# Designing a minibinder for a mixed surface on an alcohol dehydrogenase domain

Greasy side chains favor burial, while charged ones need water or a polar partner. How can one small protein satisfy both when they sit side by side? That was the problem at this site, a patch of helix and loops on an alcohol dehydrogenase catalytic domain-containing protein from Actinomycetes.

The structures here were computed, not measured, so every effect on binding is a prediction.

Target sequence: MRAFIFDKYKHPLHEATVPEPTVGERDVFVRVIAAGLNQLDERIRTGAFKQILPYKLPLTLGHDVAGTVIRVGAEVRGFKPGDEVYARPRDHRIGTFAERIAIDEADVAHRPATISAV

Starting 64-residue minibinder: QHRFFRYVNDQNLRDFLAFAKRRGDAKVARSVQSLLNGENDLTKAAYKRMFRSFDDFLDERERQ

Predicted starting complex, target first:
């Protein structure tokens, strides 16, 4: 799949081909519709948190996602294919700057249109 | 996953800096200023000290 990665701290994000994520039994597999670049993402890219939050580089960046469920693992109960969702993947499972992401069900929320229309 | 990472933006960091200054915590204030300046030189010990103070900062905001 296509994703935006960085190879070294303070190097820019660039597009690359990366392996498809593994979808575990508790995972929601999400097609990414929107992913925001936030100040946490930028500070991770520049190395501000490398002493307390060490990632292995190269890393696919991104902490926020809105998307649609493609499929779910066998133990998932709260989501189904086609559901509109919002998520913040936990530390060490980030990577929303990609076409797809596998996210633990506990980190996913439903995003119905009626909530945003009020 | 420390609560701090949910609040990493310039406005929250400026508010936290003001809190650290009001408490007279010069070490934490320098650490928060370093993050606002885009520096990447904080030690693990500096982060742990800052996170402890950040918990106090959030607890104070929740009481208001």
């Amino acid at each position: 799949m296509r994703a935006f990665i960085f190879d070294k701290y303070k190097h820019p994000l660039h597009e690359a081909t990366v392996p498809e994520p593994t979808v575990g039994e508790r995972d929601v597999f999400v097609r990414v519709i929107a992913a925001g670049l936030n100040q946490l993402d930028e500070r991770i890219r520049t190395g501000a948190f490398k002493q307390i939050l060490p990632y292995k580089l190269p890393l696919t960046l991104g902490h926020d996602v809105a998307g649609t469920v493609i499929r779910v693992g066998a133990e998932v109960r709260g989501f189904k294919p086609g559901d509109e969702v919002y998520a913040r993947p936990r530390d060490h499972r980030i990577g929303t700057f990609a076409e797809r992401i596998a996210i633990d069900e506990a980190d996913v929320a439903h995003r119905p249109a009626t909530i945003s229309a009020v | 996953q420390h609560r701090f990472f949910r609040y990493v933006n310039d406005q929250n960091l400026r508010d936290f800096l003001a809190f650290a200054k009001r408490r007279g915590d010069a070490k934490v204030a320098r650490s928060v200023q370093s993050l606002l300046n885009g520096e990447n030189d904080l030690t693990k010990a500096a982060y742990k000290r800052m996170f402890r103070s950040f918990d106090d900062f959030l607890d104070e905001r929740e009481r208001q």

Each round changed the best design so far and was judged against it.

## Round 1: Y47D

The binder's Y47, in helix 4, lay against target F49 and I52 and hydrogen-bonded to the backbone of A48. With aspartate there, computed binding went down, and no reliable pose emerged. A short, charged side chain was probably poor cover for two hydrophobic residues.

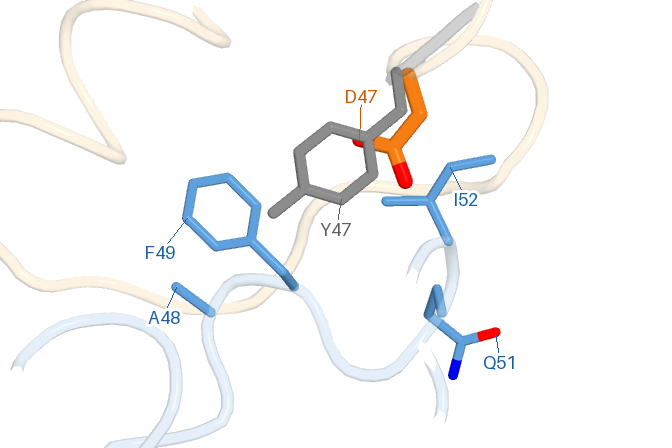
Y47D overlaid on the earlier pose near target A48, F49 and I52, with the old side chain gray, the new one orange and target residues blue. Throughout, dashed lines are the polar contacts of just the one model drawn; only those that persist from model to model count as bonds in the text.

## Round 2: L35W

In binder helix 3, L35 touched target F49, and its backbone hydrogen-bonded to R43. Tryptophan lowered computed binding and left the docking uncertain. Its large, rigid ring may have been hard to accommodate here.

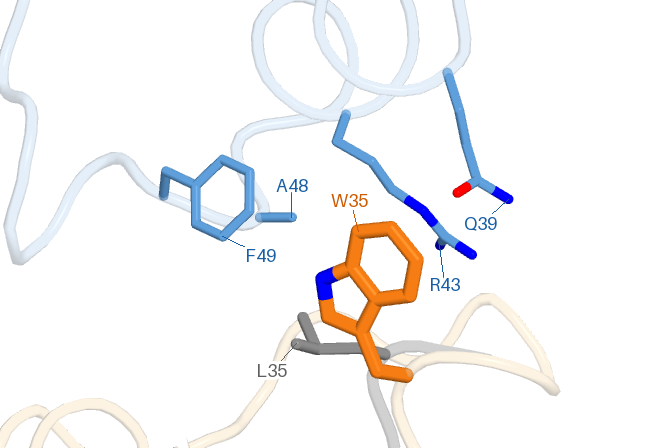
L35W beside target Q39, R43, A48 and F49.

## Round 3: D10S and L13Y

Both changes fell in binder helix 2. D10 had a salt bridge to target R43 and a backbone hydrogen bond to Q39, while L13 only grazed R43. Computed binding dropped sharply, with no dependable pose. Losing the salt bridge could have contributed, but so could the bulkier tyrosine.

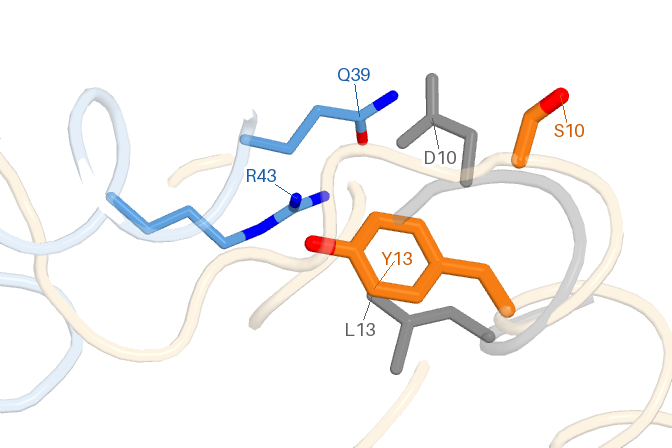
D10S and L13Y overlaid on the earlier pose, with target Q39 and R43.

## Round 4: L35K

Lysine replaced the binder leucine that sat by target F49 and R43. The result was a steep fall in computed binding, and the complex could not be modeled convincingly. Repulsion between the lysine and the arginine is a plausible cause.

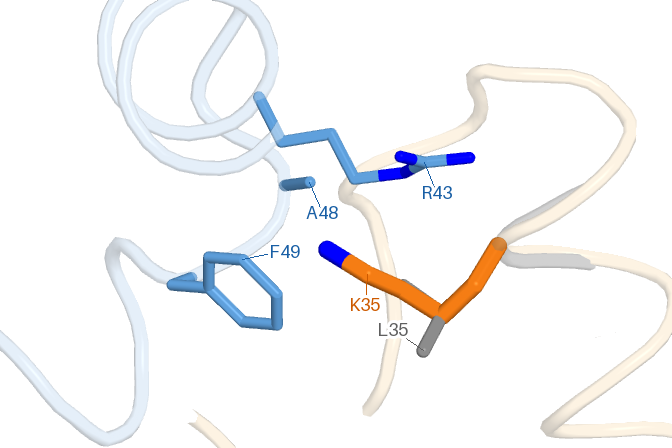
L35K overlaid on the earlier pose, with target R43, A48 and F49.

## Round 5: V8Y

The binder's V8, in the loop after helix 1, rested against target L40, R43 and F49. Computed binding went up with tyrosine, and V8Y was carried forward.

The ring kept those neighbors and also reached target Q39, probably covering more surface than valine could. Elsewhere, binder D10 gained a hydrogen bond to Q39 but lost its salt bridge to R43, which now hydrogen-bonded to binder N40 and the backbone of binder E39.

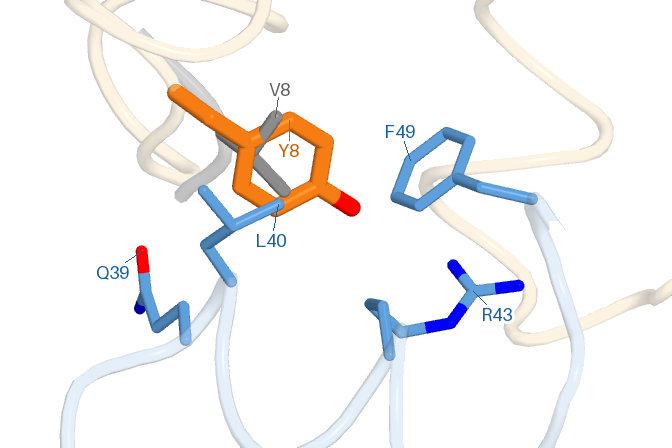
V8Y among target Q39, L40, R43 and F49.

## Round 6: Q1S

At the binder's N-terminus, Q1 by now only brushed target D91. Serine left computed binding about level and was not kept. It hydrogen-bonded to both the side chain and backbone of D91, but such bonds at an exposed chain end may offer little over bonds to water.

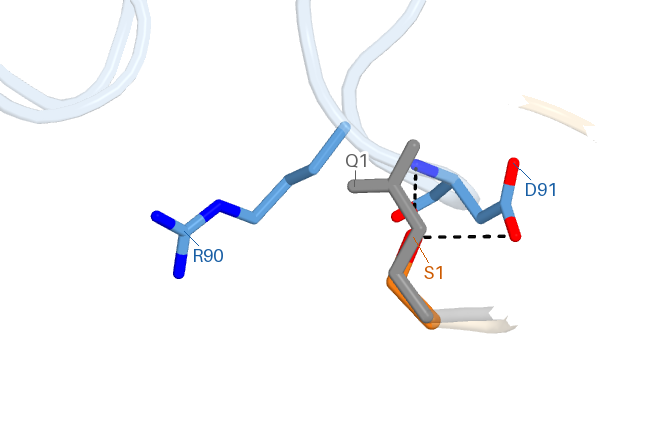
Q1S next to target R90 and D91.

## Round 7: N40I

The binder's loop residue N40 hydrogen-bonded to target R43 and the backbone of T46, and touched A48. Swapping in isoleucine sent computed binding down. Only the A48 contact survived, and binder E39 lost its backbone bond to R43 too. A purely hydrocarbon side chain apparently could not support this polar network.

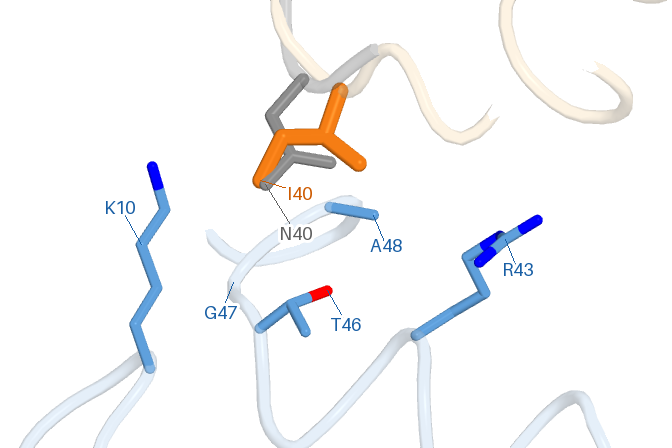
N40I with target K10, R43, T46, G47 and A48.

## Round 8: F4M

In binder helix 1, F4 leaned on target F49. Computed binding fell with methionine. The new residue still reached F49, so the contacts alone do not explain the loss, though a flexible chain may fit there less snugly than a flat ring.

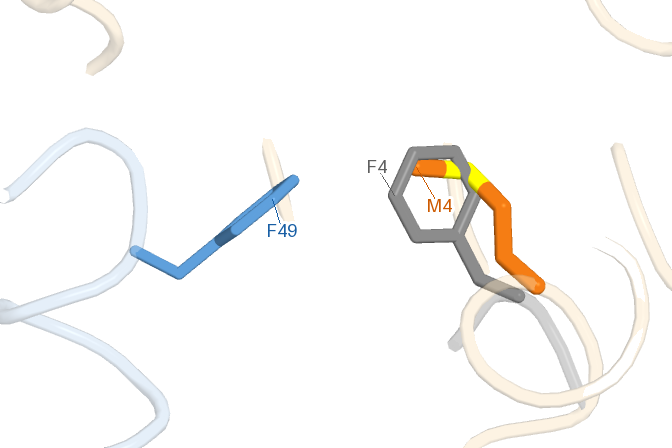
F4M against target F49.

## Round 9: Q1N

This change shortened the binder's first side chain, which lightly touched target D91. Computed binding hardly moved, and glutamine stayed. Asparagine merely skimmed target R90 and D91, again suggesting that little depended on this position.

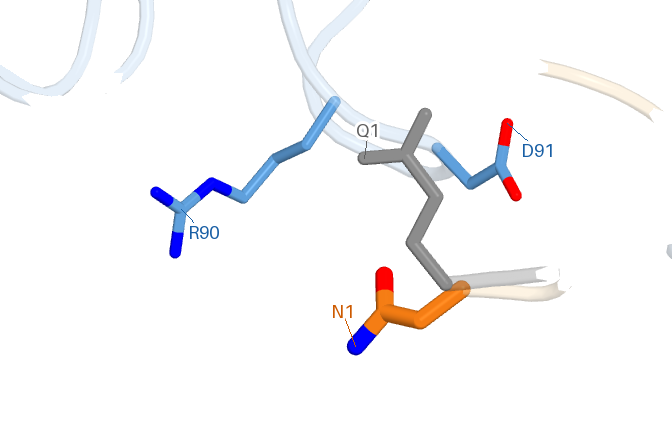
Q1N near target R90 and D91.

## Round 10: F51H

The binder's F51, in helix 4, sat against target I52. Histidine brought computed binding far down and gave no trustworthy pose. Its smaller, more polar ring was probably a poor partner for isoleucine, and may also have disturbed the binder's own packing.

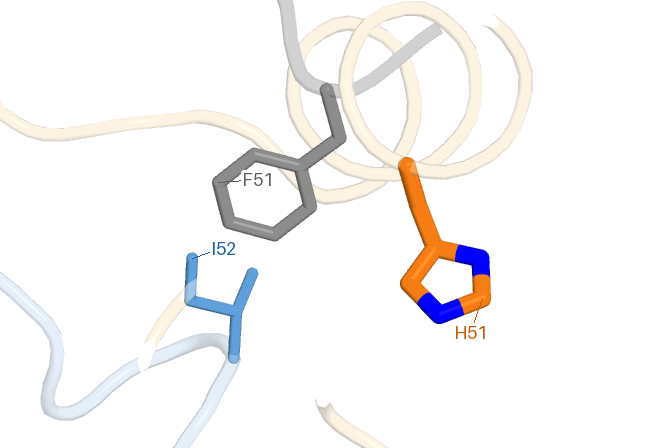
F51H beside target I52.

## Round 11: L35E and Y47L

Binder L35 still touched target F49 and bonded to R43 through its backbone. Binder Y47 covered target F49 and I52 and bonded to the backbone of A48. With both replaced, computed binding rose sharply, and the pair joined V8Y in the best design so far.

E35 formed a salt bridge with R43 while staying against F49. L47 gave up the hydrogen bond but kept both hydrophobic neighbors, which would suit leucine better than the aspartate of round 1. The backbone of binder G38 also picked up R43, binder K44 met target Q51, and binder Y8 lost contact with R43. This round could not divide the credit between the two changes.

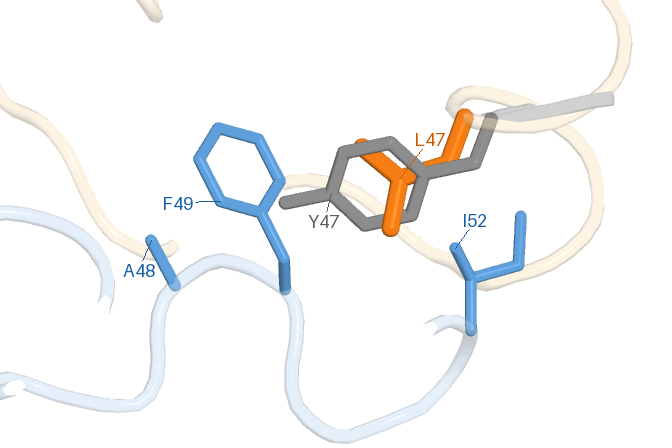
Y47L with target A48, F49 and I52.

## Round 12: E39R

The binder's loop residue E39 hydrogen-bonded to target R43 through its backbone. With arginine, computed binding plunged and the pose became unreliable. Although the old contact needed no particular side chain, reversing the charge so close to R43 probably introduced repulsion.

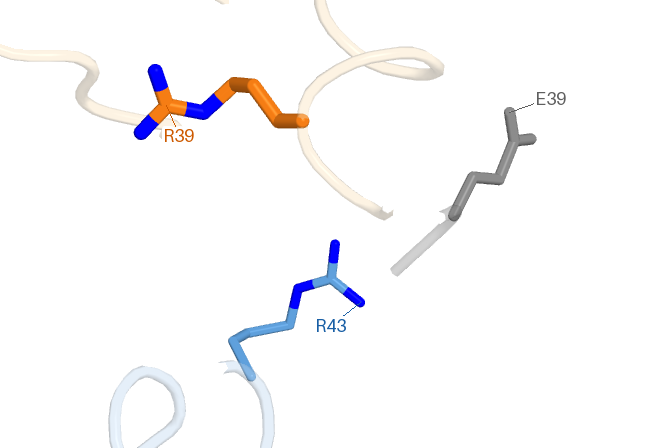
E39R overlaid on the earlier pose, with target R43.

## Round 13: N40D

Aspartate replaced binder N40, which bonded to target R43 and the T46 backbone and touched A48. Computed binding was essentially unchanged, so asparagine remained. D40 made salt bridges to target K10 and R43 but let go of T46 and A48. One set of polar contacts seems to have been traded for another of similar worth.

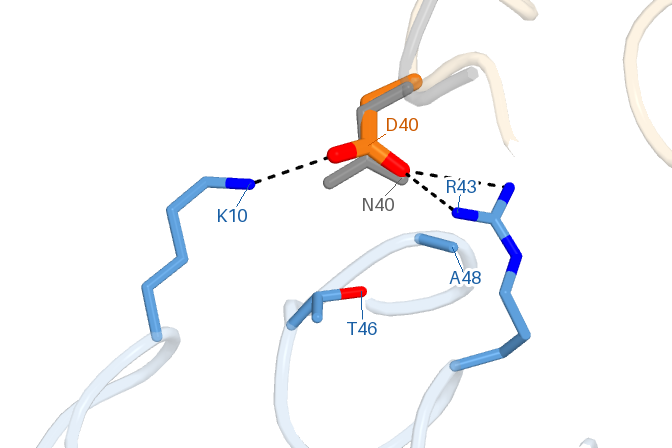
N40D with target K10, R43, T46 and A48.

## Round 14: L42Y

In the same binder loop, L42 had a backbone hydrogen bond to target Q51. Tyrosine raised computed binding, and the change was adopted.

Y42 settled against target F49 and made a backbone-to-backbone hydrogen bond with A48. Binder D41 gained a salt bridge to target K10, and binder N40 switched to holding R43 through its backbone, while binder Y8 lost touch with F49. The gain may have come from both the new ring contact and a better-seated loop.

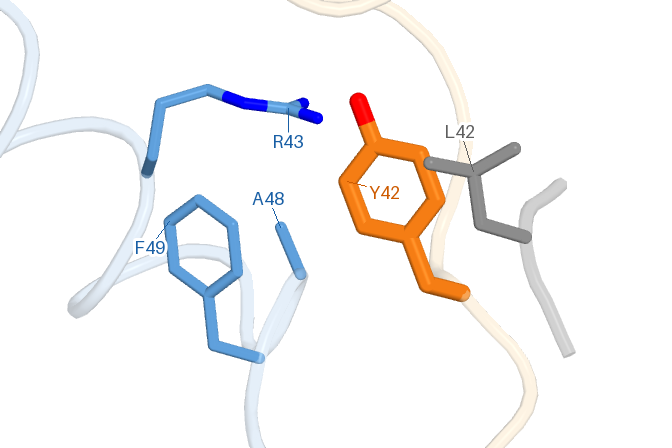
L42Y near target R43, A48 and F49.

## Round 15: E35T and K44L

Binder E35 had its salt bridge to target R43, contact with F49 and a backbone bond to Q39. Binder K44, in helix 4, touched target Q51. Down went computed binding, by a wide margin, and no credible pose was found. Threonine cannot form that salt bridge, but the leucine may have hurt as well.

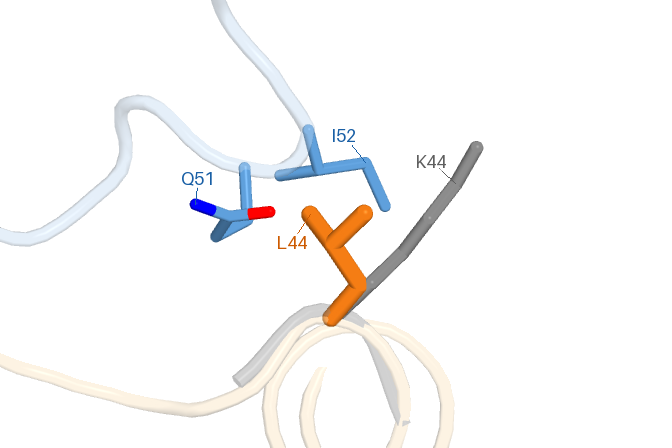
K44L overlaid on the earlier pose, with target Q51 and I52.

## Round 16: Y8N

The binder's Y8 now lay across target Q39 and L40 and hydrogen-bonded to Q39. Asparagine caused a large drop in computed binding, leaving the binder's placement in doubt. Since even valine had supported a pose, this spot probably needed nonpolar surface, which asparagine largely lacks.

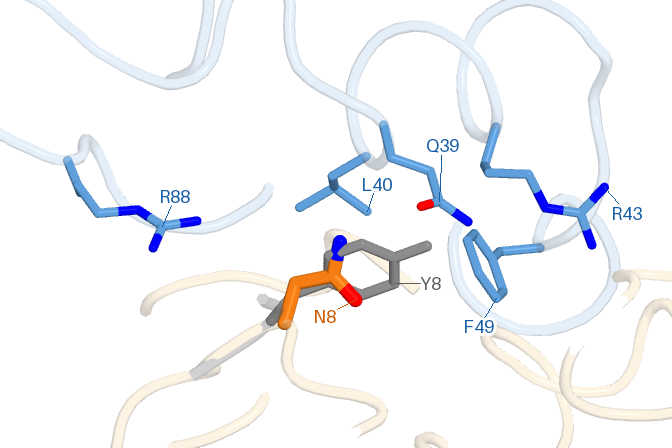
Y8N overlaid on the earlier pose, with target Q39, L40, R43, F49 and R88.

## Round 17: D41Q

The binder's loop residue D41 paired with target K10 and touched A48. Computed binding declined with glutamine. Q41 kept no steady contact with the target, and binder Y42 lost its backbone bond to A48. The salt bridge may have been holding this stretch of loop in place.

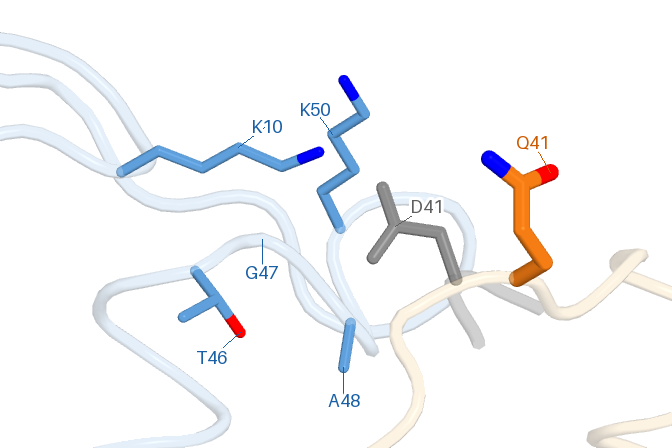
D41Q with target K10, T46, G47, A48 and K50.

## Round 18: F5W and Y42E

Binder F5, in helix 1, nestled among target L40, F49, L53 and D91. Binder Y42 touched target F49 and bonded to the A48 backbone. Together, the changes cut computed binding severely and yielded no convincing complex. Tryptophan may have crowded its niche, or glutamate may have been unwelcome beside F49; neither was tested alone.

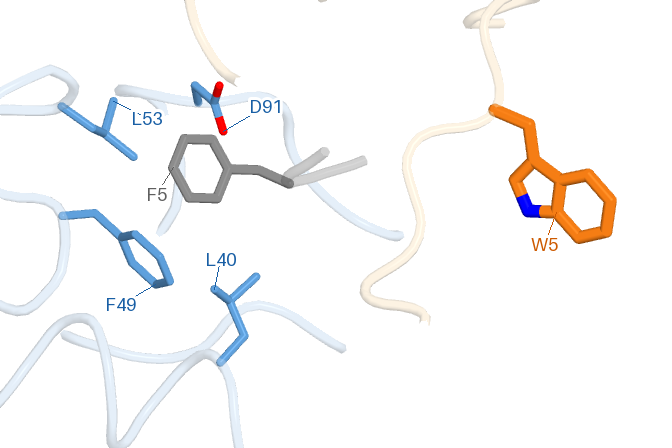
F5W overlaid on the earlier pose, with target L40, F49, L53 and D91.

## Round 19: E35L

This change restored the binder's original leucine in place of the glutamate that paired with target R43 and touched F49. Computed binding went down steeply.

L35 still touched F49 and bonded to R43 through its backbone, but the salt bridge was gone, as were the backbone bonds from binder G38, E39 and N40 to R43. Glutamate probably held the arginine where that loop could grip it. This isolated the value of E35 in this design and fit the poor results with tryptophan and lysine.

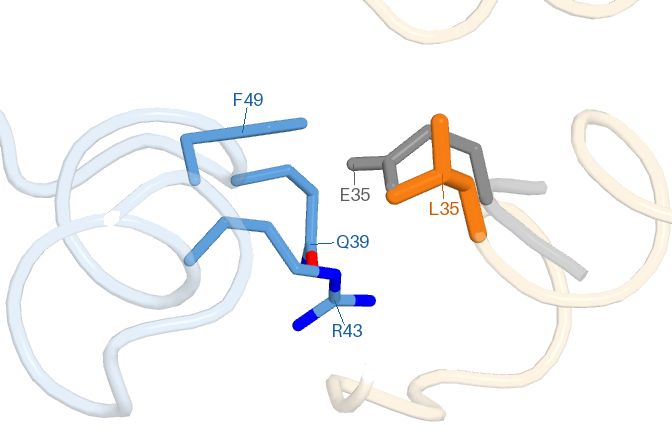
E35L with target Q39, R43 and F49.

## The final design

The best design overall came from round 14 and carried V8Y, L35E, L42Y and Y47L. Its computed binding was far above that of the starting design, and its interface was predicted with confidence.

Final sequence: QHRFFRYYNDQNLRDFLAFAKRRGDAKVARSVQSELNGENDYTKAALKRMFRSFDDFLDERERQ

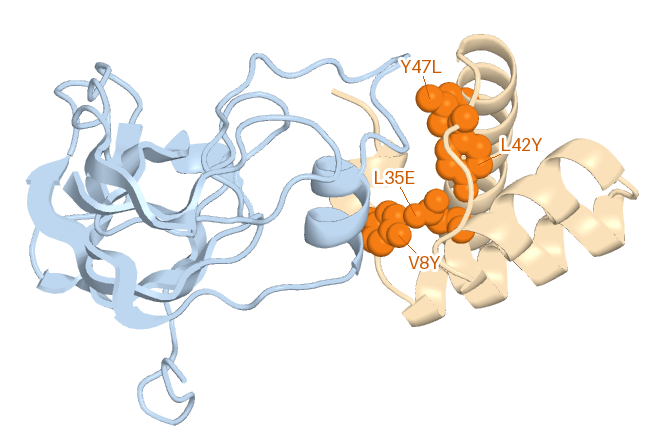
The final complex, with the target pale blue, the binder pale orange and the side chains that differ from the start as orange spheres.

## What this target wants from a binder

The predictions favored acidic partners for the target's positive charges. Target R43 was best served by glutamate at binder position 35, together with the backbone of positions 38 to 40. Target K10 was better matched by aspartate than glutamine at binder position 41. Position 40 accepted asparagine or aspartate, but isoleucine was disfavored.

They also favored hydrophobic cover for target L40, F49, I52 and L53. On the binder, that meant phenylalanine at 4 and 51 and tyrosine at 8 and 42. F5 and L47 completed the cover, although neither was isolated by a single change. Position 1 was indifferent to the polar residues tried.

The predictions argued against positive charge near target R43, at binder positions 35 and 39, against losing the glutamate at 35, and against small polar or charged side chains at 8, 47 and 51.